# Side-chain substitutions in an antibody Fv against a nucleotidyl transferase domain

The target is a polymerase nucleotidyl transferase domain-containing protein from the DPANN group.

Target sequence: MGKKTELNRNLREFVQKVSSDIKITEMYLFGSRAWGKPRKDSDVDLLVVSSKFKKKQKLSRAPSLYLAWDLKYPVDFLCLTPEEFKEKQKIKWSLVNQIVKEGIKVV

Starting Fv, numbered sequentially along each chain: VH: QVQLKQSGPGLVQPSQSLSITCTVSGFFLTENSIHWVRQSPGKGLEWLGVIESDGDRHYNTPFTSRLSINKDNSKSQVFFKMNSLQSNDTAIYYCARPKFDTSWHVMYWGQGTLVTVSA VL: DILLTQSPVILSVSPGERVSFSCRASQSKLSVFHWYQQRTNGSPRLLIKYNSNKRSGIPSRFSGSGSGTDFTLSINSVESEDIADYYCQQVNEDYITFGAGTKLELK

Every structure and binding outcome here comes from computation, not from measurement.

## Heavy E31D

In CDR-H1, heavy Glu31 rests against target Ser94 and Leu95 and hydrogen-bonds to the Leu95 backbone. Does E31D bring stronger predicted binding than the starting design, our baseline?

Result: No, predicted binding roughly matches the baseline, so Glu31 stays. The shorter Asp loses Ser94 but keeps both Leu95 contacts, which apparently suffice.

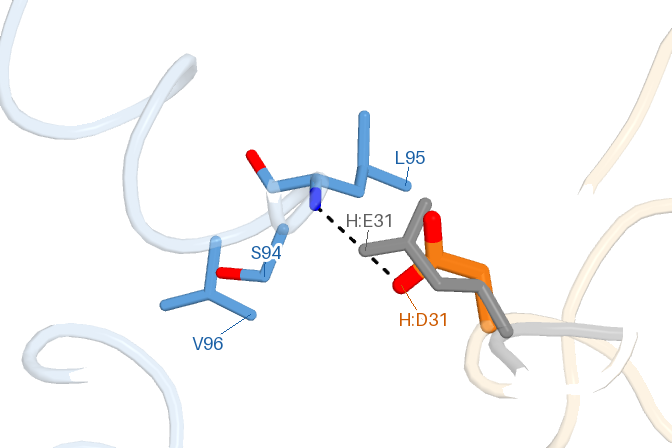
Heavy E31D beside target Ser94, Leu95 and Val96, with the old side chain gray, the new one orange and target residues blue. Throughout, dashed lines are the polar contacts of just the one model drawn; the text follows the consensus of the predictions, so the two can differ.

## Heavy W104Y and light N53F

Heavy Trp104 in CDR-H3 lies against target Leu59, while light Asn53 in CDR-L2 hydrogen-bonds to the target Val75 backbone. Do these substitutions loosen the modelled hold?

Result: No, the modelled hold becomes firmer, and this variant becomes the baseline. Heavy Tyr104 contacts target Lys58 and Leu59 and hydrogen-bonds to the Leu59 backbone. Light Phe53 meets target Trp69, Tyr73 and Pro74, a ring-rich patch that plausibly suits an aromatic. Other contacts shift too, and neither substitution can be credited alone.

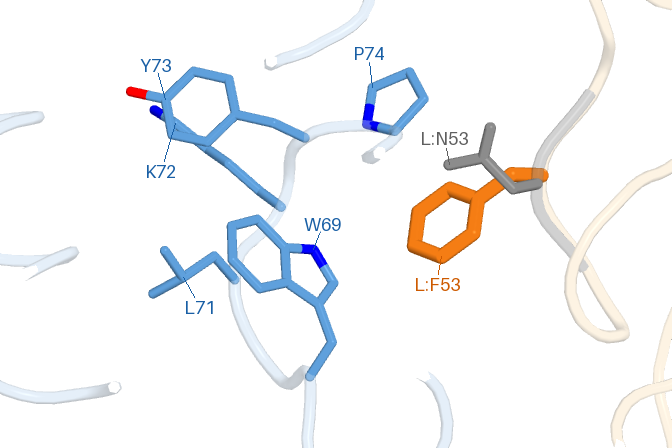
Light N53F near target Trp69, Tyr73 and Pro74, with the old binder laid onto the new pose.

## Heavy T102I

Heavy Thr102 in CDR-H3 touches target Lys58 and Cys79 and hydrogen-bonds to the backbone of Phe77 and Cys79. Is the T102I variant predicted to bind better, worse or the same?

Result: Worse, so Thr102 stays. Ile keeps the packing and adds target Arg61, but both hydrogen bonds disappear. Thr's hydroxyl probably satisfies backbone groups on this strand that a hydrocarbon cannot.

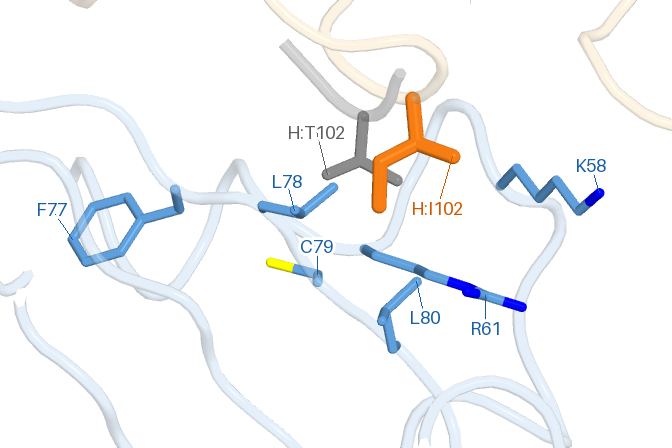
Heavy T102I with target Lys58, Arg61, Phe77 and Cys79.

## Heavy F100L

Heavy Phe100, also in CDR-H3, nestles against target Phe30, Asp45, Asp76 and Leu78. Is F100L neutral for predicted binding?

Result: Yes, about neutral, and the baseline stands. Leu retains only target Phe30 and Asp76, while heavy Ser53 gains a hydrogen bond to target Lys58. A smaller hydrophobic group seems adequate here.

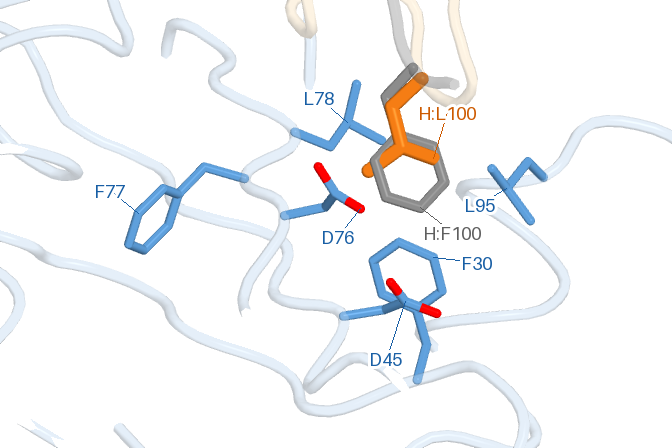
Heavy F100L among target Phe30, Asp45, Asp76 and Leu78.

## Heavy D101E

Heavy Asp101 in CDR-H3 lies against target Lys58 and forms a salt bridge with it. Can D101E be made without losing predicted binding?

Result: Yes, binding is expected to improve, and Glu101 joins the baseline. It still touches target Lys58, but the salt bridge passes to heavy Glu52. The longer side chain may let the lysine settle differently, though the contacts do not clearly explain the gain.

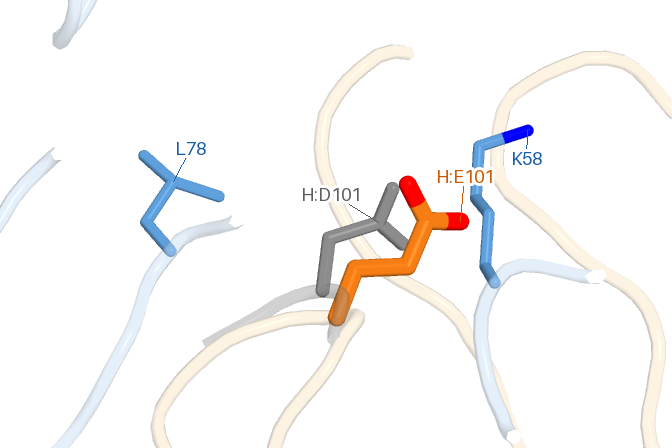
Heavy D101E beside target Lys58 and Leu78.

## Light K49R and Y50W

Light Lys49, a framework residue, forms salt bridges with target Asp43 and Asp76. Light Tyr50 in CDR-L2 touches target Tyr66 and Val75, hydrogen-bonding to Tyr66, Asp76 and the Val75 backbone. Do K49R and Y50W strengthen computed binding?

Result: No, computed binding stays level, and neither is kept. Arg preserves both salt bridges. Trp gives up target Asp76 and Val75 but lies against Tyr66 and Leu67 and bonds to the Tyr66 backbone, perhaps an even trade.

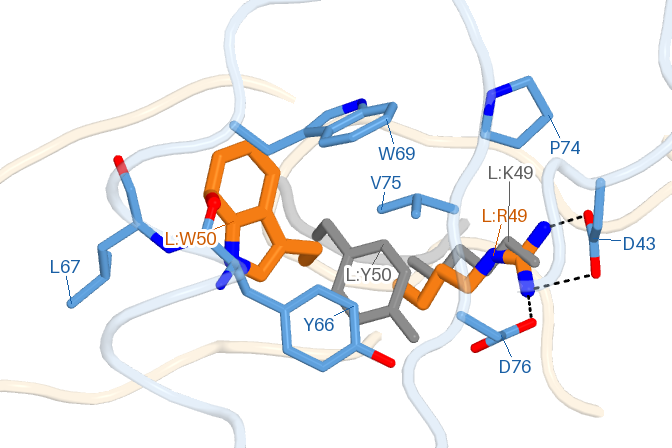
Light K49R and Y50W with target Asp43, Tyr66, Leu67, Val75 and Asp76.

## Heavy H58A

Heavy His58 in CDR-H2 touches target Gln57 and hydrogen-bonds to it. Does H58A reduce the predicted hold?

Result: No, the predicted hold is essentially unaffected, and the baseline keeps His58. Ala makes no lasting target contact, suggesting that the bond to this loop is worth little, perhaps because water can replace it.

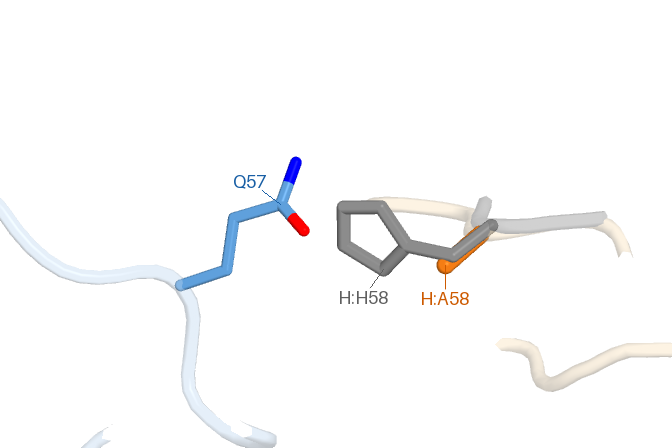
Heavy H58A near target Gln57.

## Light L30I

Light Leu30 in CDR-L1 leans on Leu67 in a target helix. How does L30I compare with the baseline in modelled binding?

Result: About the same, so Leu30 remains. Ile only grazes target Leu67, so close packing between these two residues appears dispensable.

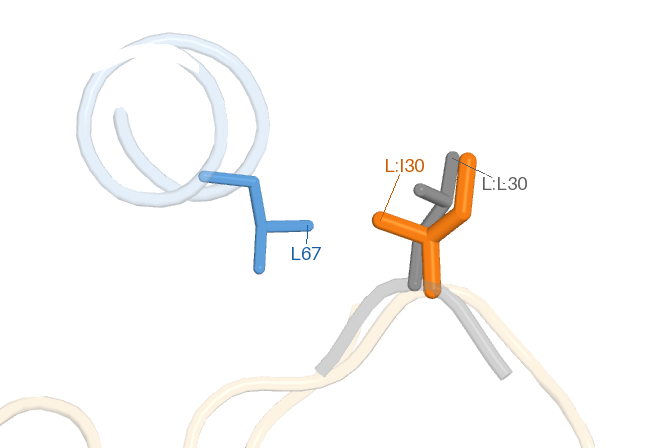
Light L30I next to target Leu67.

## Light S52R

Light Ser52 in CDR-L2 has no consistent contact with the target. Is S52R a neutral change in the prediction?

Result: No, it is predicted to be beneficial, and Arg52 enters the baseline. Arg hydrogen-bonds to the target Trp69 backbone, and heavy Tyr104 regains contact with target Lys58. The long side chain probably reaches a loop carbonyl too distant for Ser.

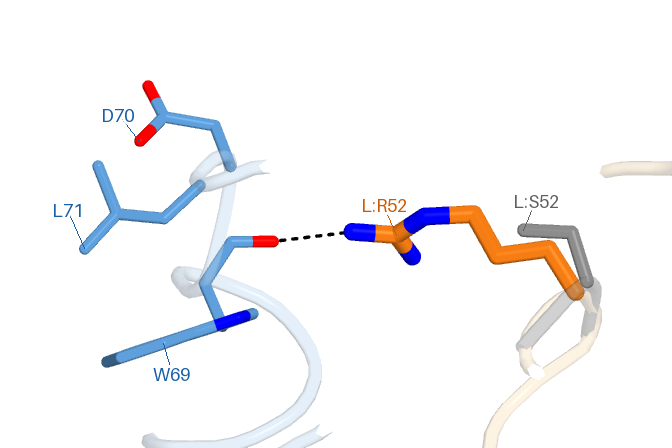
Light S52R by target Trp69, Asp70 and Leu71.

## Heavy E52W

Heavy Glu52 in CDR-H2 rests on target Lys58 and pairs with its charge. Can E52W be made without a drop in expected binding?

Result: Yes, expected binding improves, and Trp52 is carried forward. The salt bridge goes, but the indole covers both target Lys58 and Leu59. Heavy Thr102 also gains contacts with target Arg61 and Tyr66. Burying the leucine and the lysine's hydrocarbon stem plausibly outweighs the lost charge pair.

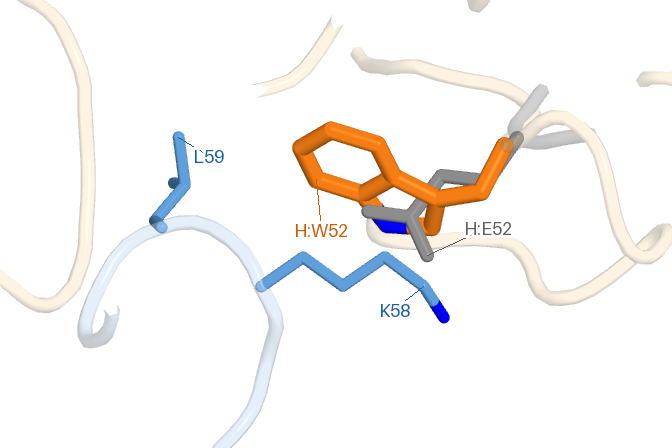
Heavy E52W with target Lys58 and Leu59.

## Light Y95D

Light Tyr95 in CDR-L3 only brushes target Leu59. Does Y95D produce stronger predicted binding?

Result: No, predicted binding is about equal, and Tyr95 stays. Asp is just as marginal a contact, while light Ile96 moves against target Leu59. Position 95 seems too peripheral for its chemistry to matter much.

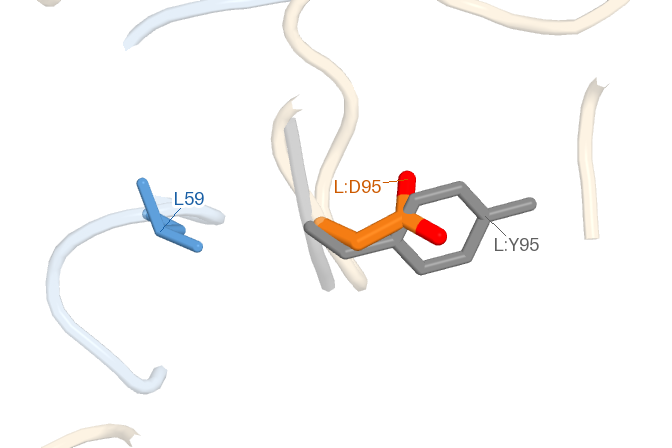
Light Y95D near target Leu59.

## Heavy T102E and light S31Y

Heavy Thr102 now touches target Arg61 and Cys79, bonds to the Phe77 and Cys79 backbone, and uses its own backbone to bond to Tyr66. Light Ser31 in CDR-L1 skims target Leu67. Do T102E and S31Y weaken the modelled hold?

Result: Yes, the modelled hold is greatly reduced, and both are discarded. Heavy Glu102 loses all those hydrogen bonds and keeps only glancing contacts, while light Tyr31 still just skims target Leu67. Given T102I, losing the threonine is the likelier cause, although this variant does not separate the two.

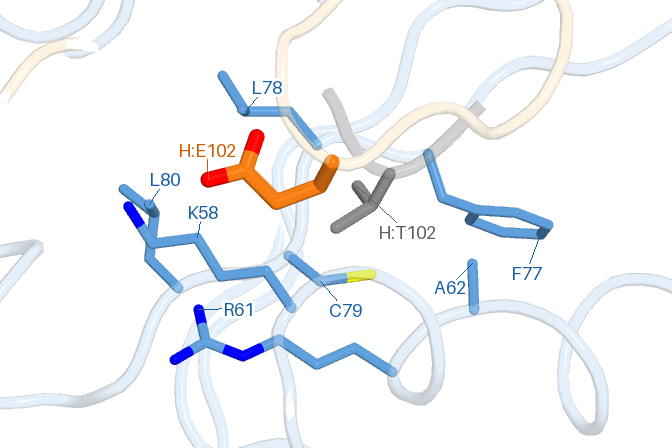
Heavy T102E with target Arg61, Phe77 and Cys79.

## Heavy K99A

Heavy Lys99 in CDR-H3 forms salt bridges with target Asp43, Asp45 and Asp76. Is the K99A variant better, worse or the same in computed binding?

Result: Worse, so Lys99 is retained. Ala scarcely reaches target Asp76 and forms no salt bridges. The acidic cluster likely needs this positive charge facing it.

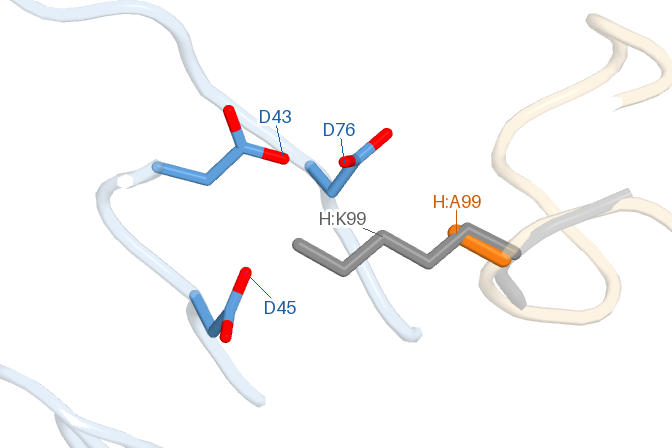
Heavy K99A facing target Asp43, Asp45 and Asp76.

## Heavy S103G

Heavy Ser103 in CDR-H3 hydrogen-bonds to target Asp76. Is S103G neutral as far as predicted binding goes?

Result: No, it is predicted to be detrimental, and Ser103 stays. Gly loses the bond and makes only faint contact with target Ala62, Tyr66 and Phe77. Heavy Thr102 also loses its bond to target Tyr66, so added loop flexibility may compound the missing hydroxyl.

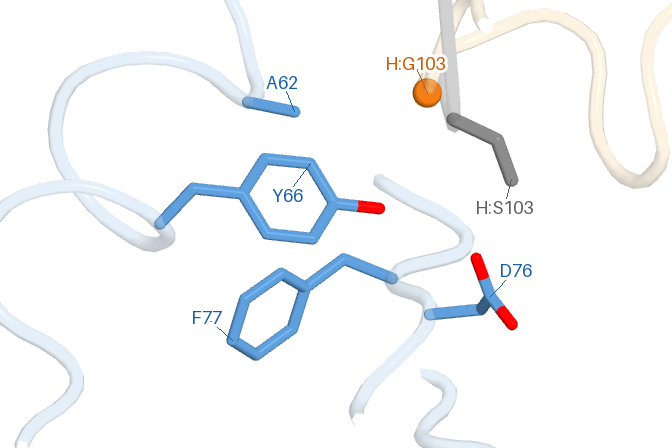
Heavy S103G among target Ala62, Tyr66, Asp76 and Phe77.

## Heavy W52P and light V32A

Heavy Trp52 covers target Lys58 and Leu59, and light Val32 in CDR-L1 sits against target Tyr66 and Leu67. Can W52P and V32A be made without sacrificing predicted binding?

Result: No, predicted binding drops sharply, and neither is adopted. Heavy Pro52 hardly reaches target Lys58, and light Ala32 has no stable contact. Both strip nonpolar packing from the same helix, a likely cause, though their shares are unknown.

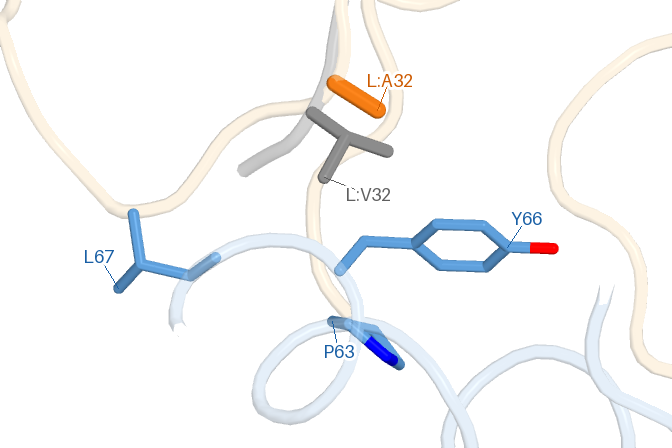
Light V32A near target Pro63, Tyr66 and Leu67.

## What this target wants from a binder

The best design carries heavy E52W, D101E and W104Y with light S52R and N53F. It is predicted to bind far better than the start, with a confidently modelled interface.

Final sequence: VH: QVQLKQSGPGLVQPSQSLSITCTVSGFFLTENSIHWVRQSPGKGLEWLGVIWSDGDRHYNTPFTSRLSINKDNSKSQVFFKMNSLQSNDTAIYYCARPKFETSYHVMYWGQGTLVTVSA VL: DILLTQSPVILSVSPGERVSFSCRASQSKLSVFHWYQQRTNGSPRLLIKYNRFKRSGIPSRFSGSGSGTDFTLSINSVESEDIADYYCQQVNEDYITFGAGTKLELK

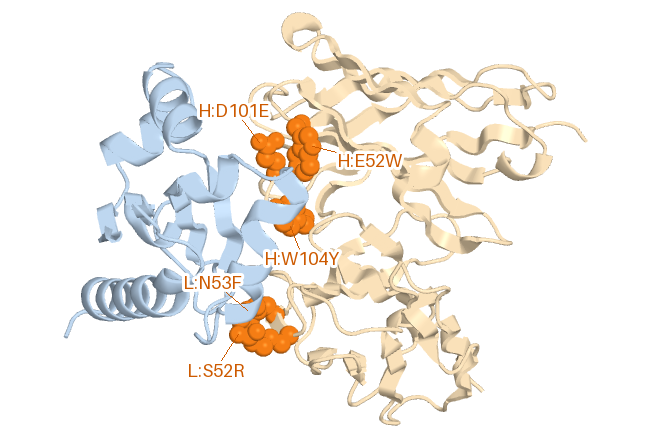
The whole final complex, with the target pale blue, the binder pale orange and side chains that differ from the start as orange spheres.

The predictions favor a polar CDR-H3 core: a positive charge at heavy 99 facing target Asp43, Asp45 and Asp76, Thr at heavy 102 bonding to the Phe77 and Cys79 backbone, and Ser at heavy 103 bonding to Asp76. They also prefer Glu to Asp at heavy 101, although it makes no steady contact in the final model.

Around that core, they favor a broad aromatic at heavy 52 over target Lys58 and Leu59, and a long hydrogen-bond donor at light 52 reaching the Trp69 loop. Heavy Tyr104 on the helix and light Phe53 against target Trp69, Tyr73 and Pro74 are supported as a pair.

The substitutions tried at heavy 31, 58 and 100 and light 30, 49, 50 and 95 make little predicted difference. The predictions argue against removing the charge at heavy 99, losing the hydroxyl at heavy 102 or 103, and shrinking heavy 52 and light 32 together.